Nanobody changes against a TACK group FHA domain protein

A tyrosine on a helix, with three acidic residues just before it, marks the site considered here on an FHA domain containing protein from the TACK group. The site also takes in loops and strands bearing nonpolar residues and arginines. All structures and binding outcomes below are computed, and none is measured.

Target sequence: MEVPRREEIYEGIHVRAEEKRARLLGPNGLTIELELGVRAFGRRDFVGYVPEEDLDYISRRHFEIKGTKEGYFIRDLGSLNGTWVNGNRIGREFVKLVNGAVIDVAEVARLRFSYESEDLGVPEI

Starting nanobody: DVQLVESGGGLVQPGGSLRLSCAASGDISGILRMGWYRQAPGKQRELVATILRRGGTNYADSVKGRFTISRDNAKNTVYLQMNSLRPEDTAVYYCNAGTEYSFGTFIDYWGQGTLVTVSS

Backbone model:
Amino acid sequence: MEVPRREEIYEGIHVRAEEKRARLLGPNGLTIELELGVRAFGRRDFVGYVPEEDLDYISRRHFEIKGTKEGYFIRDLGSLNGTWVNGNRIGREFVKLVNGAVIDVAEVARLRFSYESEDLGVPEI
Amino acid sequence: DVQLVESGGGLVQPGGSLRLSCAASGDISGILRMGWYRQAPGKQRELVATILRRGGTNYADSVKGRFTISRDNAKNTVYLQMNSLRPEDTAVYYCNAGTEYSFGTFIDYWGQGTLVTVSS
Repeated sequence: MEVPRREEIYEGIHVRAEEKRARLLGPNGLTIELELGVRAFGRRDFVGYVPEEDLDYISRRHFEIKGTKEGYFIRDLGSLNGTWVNGNRIGREFVKLVNGAVIDVAEVARLRFSYESEDLGVPEI
Repeated sequence: DVQLVESGGGLVQPGGSLRLSCAASGDISGILRMGWYRQAPGKQRELVATILRRGGTNYADSVKGRFTISRDNAKNTVYLQMNSLRPEDTAVYYCNAGTEYSFGTFIDYWGQGTLVTVSS
């Protein structure tokens, strides 16, 4: 079943573009596929990917991502050591993630947000 | 590369104090965390304290309230103030720097160590 990309095929009938999937790419091969709905992230998500001594800097419930048909949004959950998006510290209100955004978790881990169909590729080394 | 040079070790009586220093040089822009580990004879190396660039700290339970880690960013130097020293604190103390040299890739650098002996 094919879904046309353009929304102008018939008046009054709009066929939405296929919903974009998004993911977080992190240290040492960490990959998190994002879904619609709300998901909290914290220390447990980084076990095995971030040095053990640095995990304590990440709160058990550190930040939250909300996936909607309008896009993905992030907020800090009152973490002790902060969450930054593209260098800007975020608070408890949701802010929209743009493709390629870099999320800094407690100064000990960085995640890259990207849409899979518009993936910016593997981070350059 | 990052070079780490420790100083300040020595012999001290129980209840005494010492201050360790660790100066970092080289390619220091990638340093995320600096800290101290220690290793007593016959034991595994253990974390003592770490400090982040913006000042967040973490301590091993065994040293909380007695040791204080601090950082002078202008000198690229980290300090460990050790108070109320006990014989169990006797160890070689190693400076450590955790770096992210590229996105998502971490490398640890270590100093040569400085000996702290706490003996009556």

Numbering is sequential along each chain and follows no antibody scheme. Each step changes the parent sequence, meaning the best nanobody so far, in its binding loops CDR1, CDR2 or CDR3.

Step 1. Q: What do L32→V in CDR1, R53→Y and R54→L in CDR2, and F103→M in CDR3 do? A: They are strongly disfavored by the calculation, so the parent stays. In the parent, binder R54 lies against target W84 and forms a salt bridge with target E107, which leucine cannot do. That may contribute, but the variant has no reliable pose to inspect.

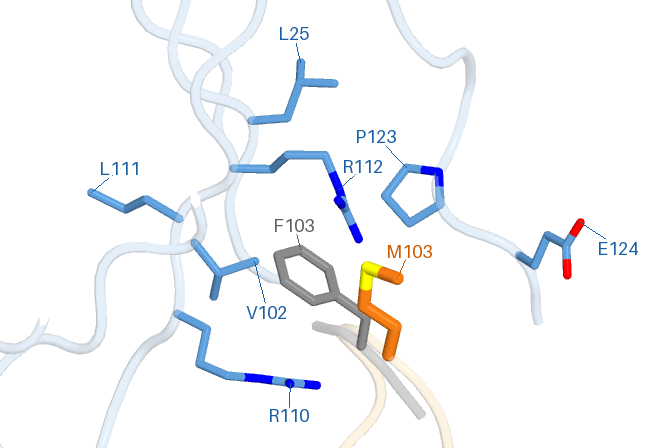
F103→M overlaid on the parent pose near target R110, L111, R112 and P123, with the old side chain gray, the new one orange and target residues blue. Here and below, any dashes link polar atoms that lie close in one sampled model; only those that persist from model to model count as bonds in the text.

Step 2. Q: How does L32→N fare with F103→M and F106→L? A: The result is a far poorer predicted binder, with no dependable placement. In the parent's CDR3, F103 covers the target strand from R110 to R112, and F106 rests on target P27 and P51. Aromatic rings fit well against prolines, so losing the latter ring is one plausible cost.

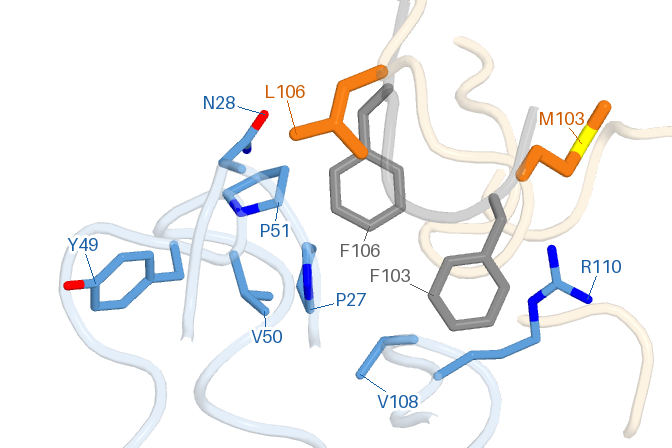
F103→M and F106→L on the parent pose, beside target P27, P51 and R110.

Step 3. Q: What follows from R33→E, R54→W, F103→W and F106→Y? A: The set is predicted to be severely damaging. Binder R33 in CDR1 pairs with the target's helical acids E53 and D54. Glutamate would probably turn that attraction into repulsion, although the new complex is too uncertain to show it.

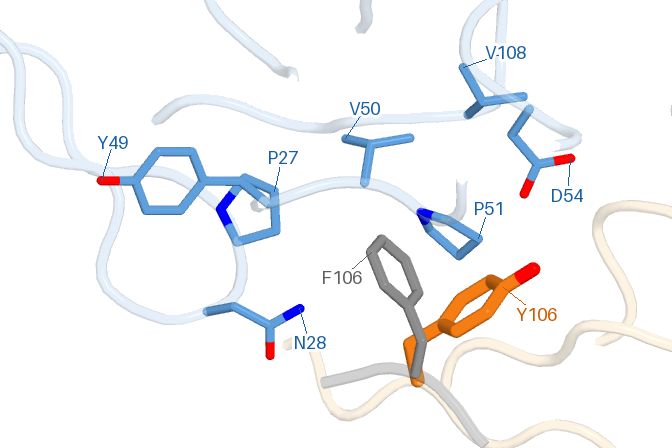
F106→Y on the parent pose, near target P27, V50, P51 and V108.

Step 4. Q: What about L52→M and N58→S in CDR2, with E100→V in CDR3? A: This variant is far inferior by the score and cannot be placed reliably. In the parent, L52 and N58 both lean on target Y57, N58 hydrogen-bonds to target D56, and E100 pairs with target R110. A disturbed fit around the tyrosine is one possible cause.

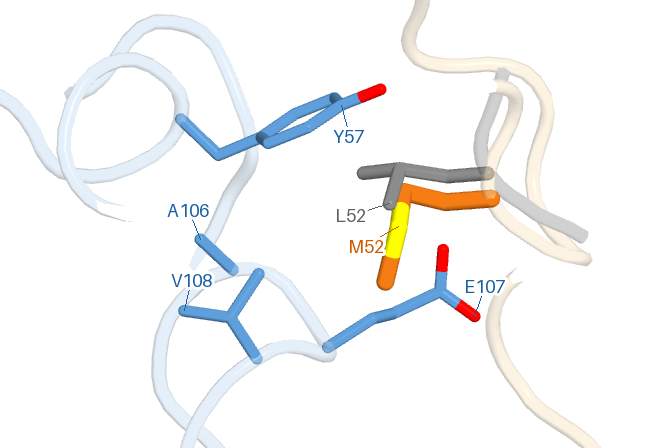
L52→M among target Y57, A106, E107 and V108.

Step 5. Q: What happens when CDR3 takes E100→L, F103→L and F106→Y? A: The combination is favored by the calculation and becomes the parent sequence. Binder Y106 keeps both proline contacts, adds target V50, and hydrogen-bonds to the backbone of target V108, a bond its new hydroxyl makes possible. Binder L103 reaches target L25 and G26 and bonds backbone to backbone with target N28, while binder L32 settles against target V108. Losing the salt bridge to target R110 is evidently affordable here, though no single change can take the credit.

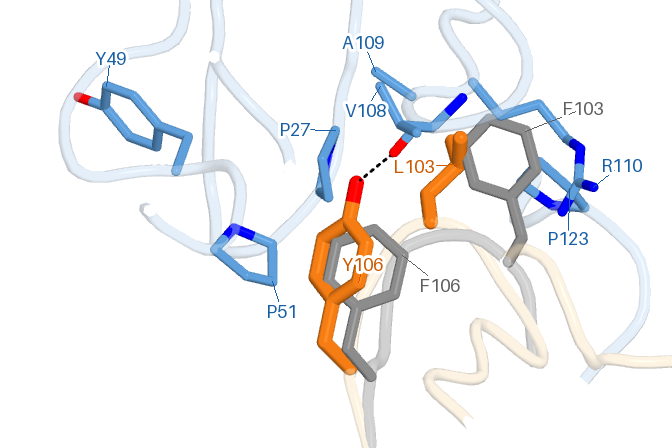
F103→L and F106→Y with target P27, P51, V108 and R110.

Step 6. Q: How do L32→M, L52→F and G104→T compare with the parent? A: They are expected to give a much weaker binder, and its pose is unresolved. The parent's L32 touches target V108, its L52 meets target Y57 and E107, and its G104 shares a backbone hydrogen bond with target N28. Differently shaped side chains could upset any of these fits.

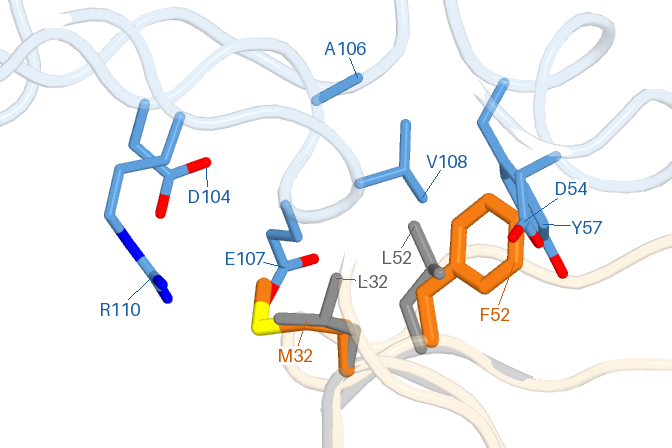
L52→F and L32→M on the parent pose, near target Y57, E107 and V108.

Step 7. Q: What is the effect of R53→F with L103→F? A: The pair makes a poorer predicted binder and is dropped. Binder F53 gains a backbone hydrogen bond with target E107. However, binder F103 shifts toward target V102 and R112, leaving target L25, G26 and N28, and binder L32 loses target V108. These losses may outweigh the new bond.

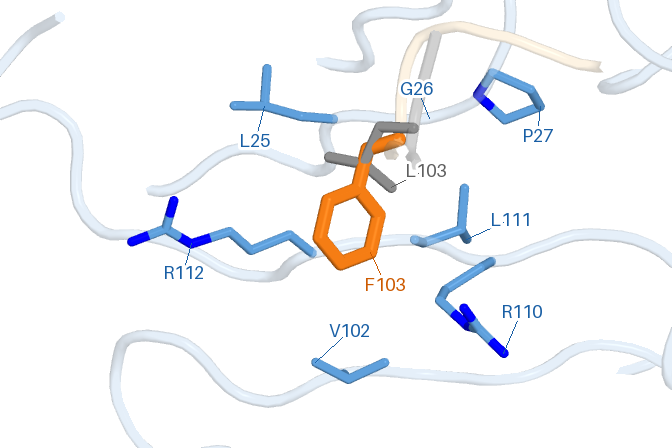
L103→F beside target L25, G26, V102 and R110 to R112.

Step 8. Q: Where do T50→V and G104→I lead? A: The calculation heavily disfavors them and yields no trustworthy pose. Binder T50 in CDR2 hydrogen-bonds with target Y57. Valine has nearly the same shape but lacks the hydroxyl, which may matter, as may a branched residue replacing the flexible glycine next to target N28.

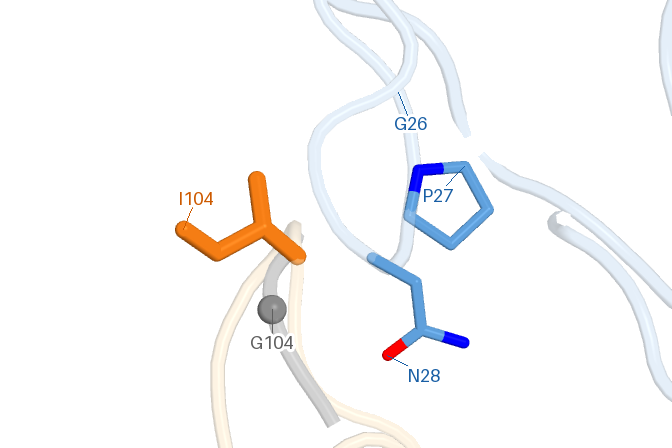
G104→I next to target G26, P27 and N28.

Step 9. Q: What do G30→S and L32→I do in CDR1? A: They are predicted to be advantageous, and both are carried forward. Binder position 30 has no lasting target contact before or after, and I32 meets target V108 as leucine does. Elsewhere, binder S102 gains a backbone hydrogen bond with target R110, while CDR3 loses packing against target P123 and V50. The contacts do not clearly explain the gain.

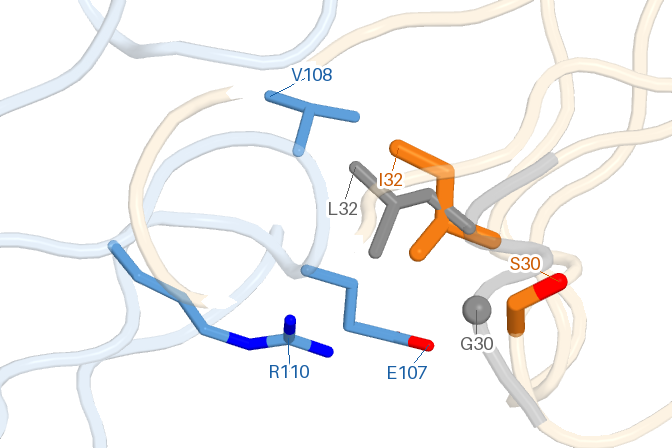
L32→I and G30→S with target E107, V108 and R110.

Step 10. Q: How does the nanobody respond to T50→L, I51→W and L103→W? A: It is expected to be a far weaker binder, and its placement is uncertain. Leucine removes the hydroxyl that binder T50 offers target Y57. The tryptophans add bulk at binder I51, which only grazes that tyrosine, and at L103, now lying on target R110 and R112. Crowding is possible but unconfirmed.

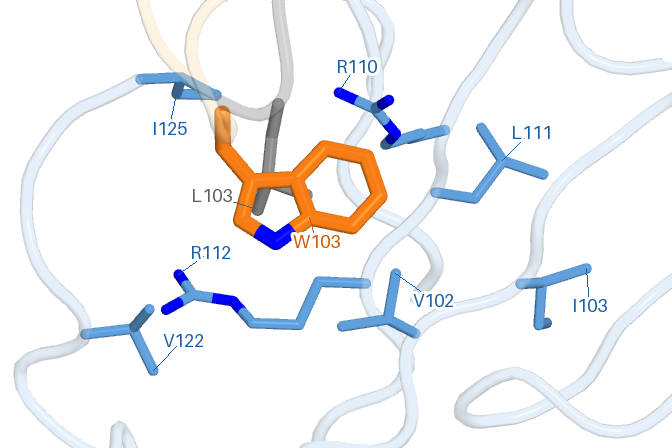
L103→W on the parent pose, near target V102, R110, R112 and V122.

Step 11. Q: What comes of L100→W together with L103→W? A: The variant is inferior by the score, so the parent stays. Binder W100 extends from target R110 to P27 and A109, and binder W103 adds target V102, L111, V122 and P123. Binder S102, though, loses its backbone bond with target R110. The large rings may displace the loop, and touching more target brings no net benefit here.

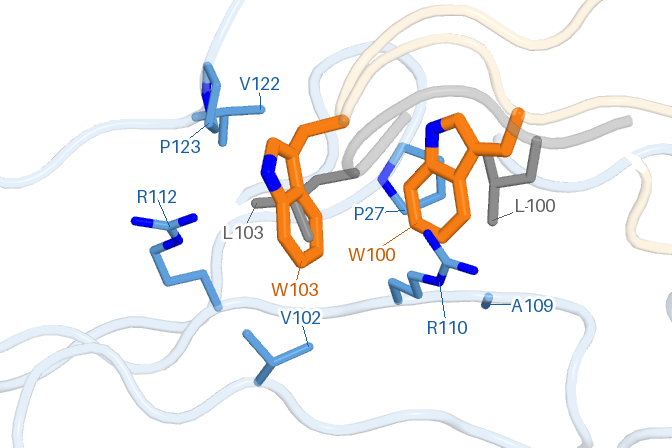
L103→W and L100→W among target P27, A109, R110, R112 and P123.

Step 12. Q: What about I32→V, R54→Q, L103→N and G104→S? A: Together they are disfavored by the calculation. The shorter binder V32 lets go of target V108, Q54 keeps target E107 but loses W84, and polar N103 in the binder finds no stable partner. Binder S104 picks up target P27, but this and other added packing apparently fail to compensate.

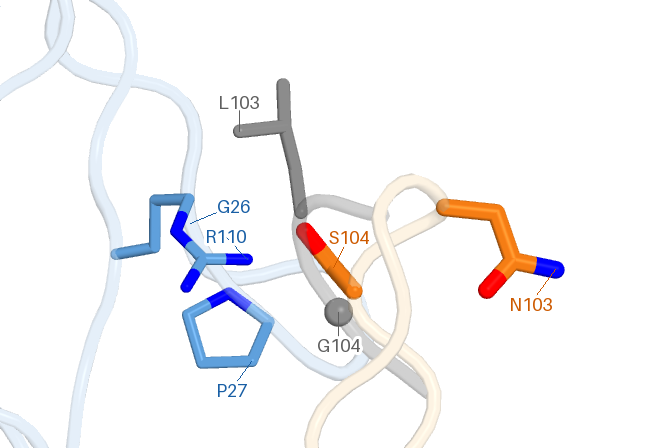
L103→N and G104→S near target G26, P27 and R110, with the parent laid onto the new pose.

Step 13. Q: How do R54→Y, Y101→A, G104→H and Y106→F fare? A: They give a much poorer predicted binder. Binder Y54 retains target W84 and E107, H104 rests on target G26 and P27, and A101 gives up only a faint touch on target I125. Binder F106 still covers the prolines but cannot bond to the backbone of target V108. That missing hydroxyl is a reasonable suspect, alongside the lost bond between binder S102 and target R110.

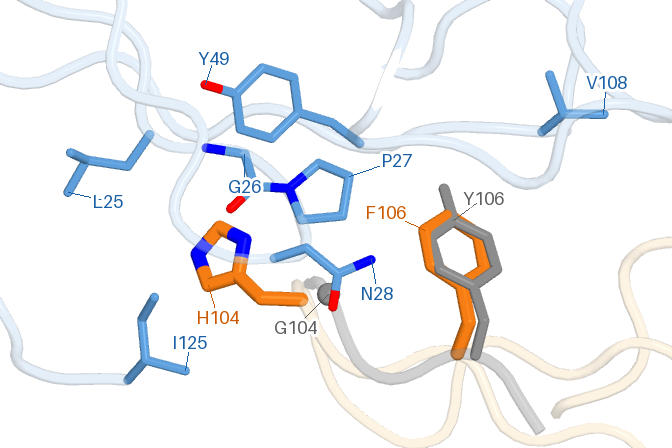
Y106→F and G104→H with target G26, P27, N28 and V108.

Step 14. Q: What happens with G98→R, S102→D, L103→F and G104→R in CDR3? A: This design is superior by the score and becomes the parent sequence. Where glycine has no lasting contact, binder R98 lies on target P51 and forms salt bridges with target E53 and D54. Binder D108 also no longer sits close to the like charge of target E53. Binder F103 spans target L25, G26, R110 and R112, R104 bonds through its backbone to target N28, and D102 gives up serine's contacts. Better charge matching is a likely contributor, though it is not isolated. Since L103→F also appears in step 7, its value may depend on the accompanying changes.

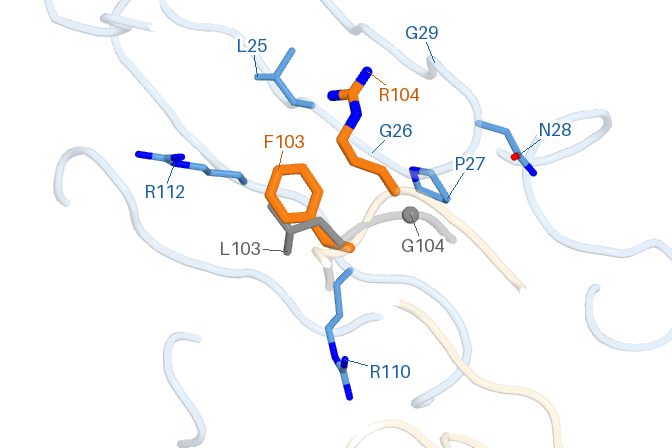
L103→F and G104→R beside target L25, G26, N28, R110 and R112.

Step 15. Q: What follows from R54→F, R98→D, L100→S and F103→L? A: They are predicted to be highly damaging, and no credible pose emerges. The changes remove arginines that pair with target E107, E53 and D54, and put an acid near the latter two, probably causing repulsion. Serine also offers less surface than binder L100 presents to target A109 and R110.

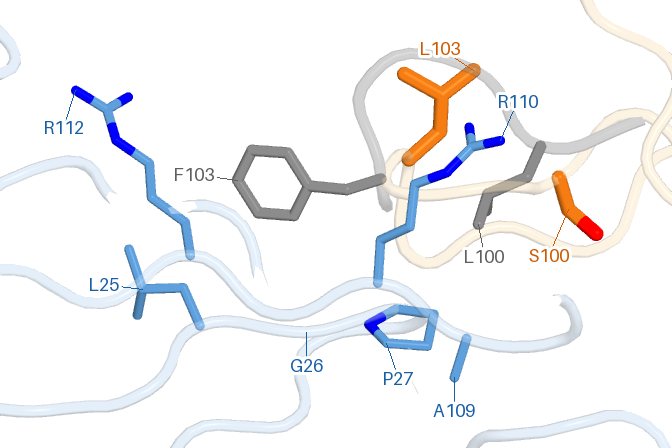
F103→L and L100→S on the parent pose, near target L25, A109, R110 and R112.

Step 16. Q: What do L52→D, G56→R and F103→Y bring? A: The variant is far inferior by the score. Binder L52 nestles among target Y57, N81 and E107, whereas D52 hardly reaches the tyrosine. Binder R56 adds hydrogen bonds to target N81 and A106, and Y103 keeps phenylalanine's partners, but binder I32, Y37 and T50 each lose a contact. An acid replacing a nonpolar side chain beside target E107 may unsettle this whole region.

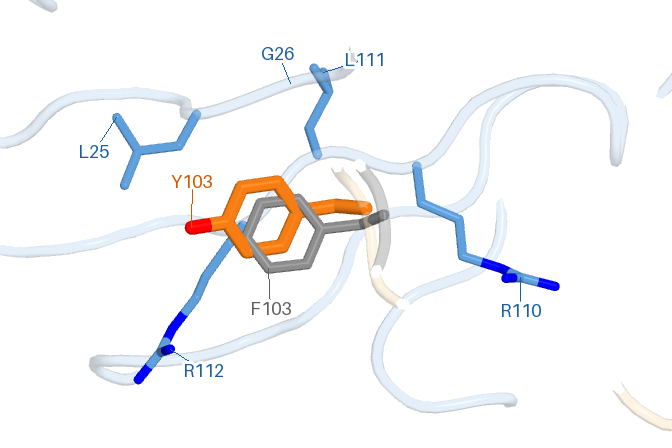
F103→Y with target L25, G26 and R110 to R112.

Step 17. Q: How do R53→M, L100→T and Y106→I turn out? A: A much weaker binder is expected. Binder M53 preserves the backbone bond with target E107, so the cost more likely lies in CDR3. There T100 merely brushes target R110, while I106 keeps only target P51, losing P27, V50 and the bond to V108. Binder F103 also slips off target G26.

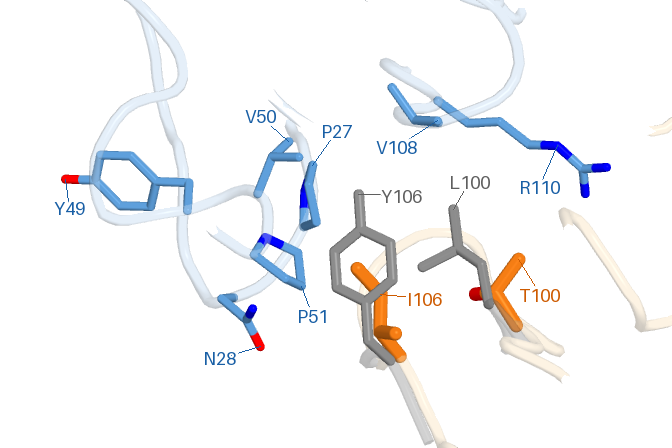
Y106→I and L100→T among target P27, V50, P51, V108 and R110.

Step 18. Q: What is the effect of R33→L, I51→W and L52→W? A: The calculation strongly disfavors them, and the parent stays. Leucine cannot make the salt bridges of binder R33 to target E53 and D54, and the tryptophans may crowd the approach to target Y57. Without a dependable pose, both remain inferences.

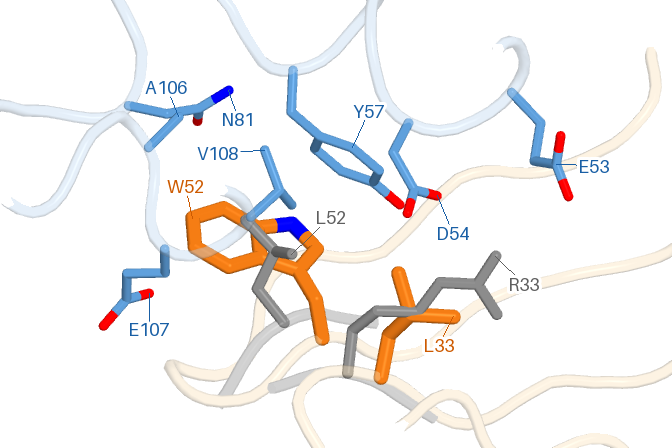
L52→W and R33→L near target E53, D54, Y57, N81 and E107.

The best design is the one from step 14, a far better predicted binder than the start, with a confidently modelled interface. It carries G30→S, L32→I, G98→R, E100→L, S102→D, G104→R and F106→Y, and position 103 is back to phenylalanine.

Final nanobody: DVQLVESGGGLVQPGGSLRLSCAASGDISSIIRMGWYRQAPGKQRELVATILRRGGTNYADSVKGRFTISRDNAKNTVYLQMNSLRPEDTAVYYCNARTLYDFRTYIDYWGQGTLVTVSS

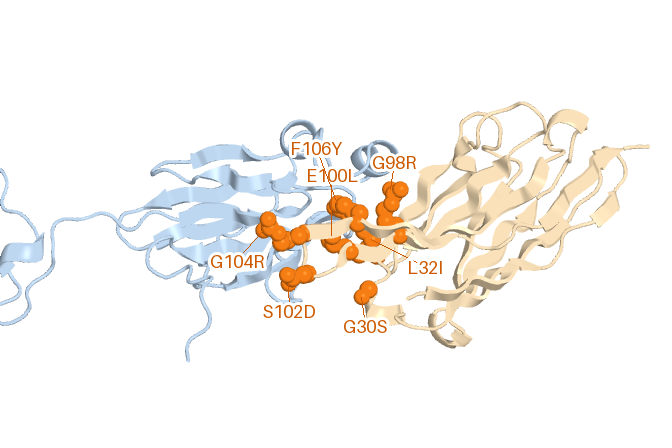
The whole final complex, with the target pale blue, the binder pale orange and side chains that differ from the start as orange spheres.

What does this target want from a binder? The predictions favor positive charge facing its acids: binder R33 and R98 at target E53 and D54, supported by a hydrogen bond from framework Y37, and binder R54 at target E107 and W84. Around target Y57 they favor the binder's hydrogen-bonding T50 and N58 and its medium-sized nonpolar L52, with binder I32 against target V108.

In CDR3 they favor tyrosine at 106, whose ring covers target P27, V50 and P51 while its hydroxyl reaches the backbone of target V108. Binder L100 and F103 supply nonpolar surface for the strands around target R110. Binder positions 53 and 104 make backbone bonds, so their side-chain needs are less clear.

The predictions disfavor sets that put acids at binder positions 33, 52 or 98, remove the hydroxyl at 50 or 106, place small polar residues at 100 or 103, or introduce tryptophans into CDR2 or CDR3. Because every step combines changes, these preferences for individual positions are inferred.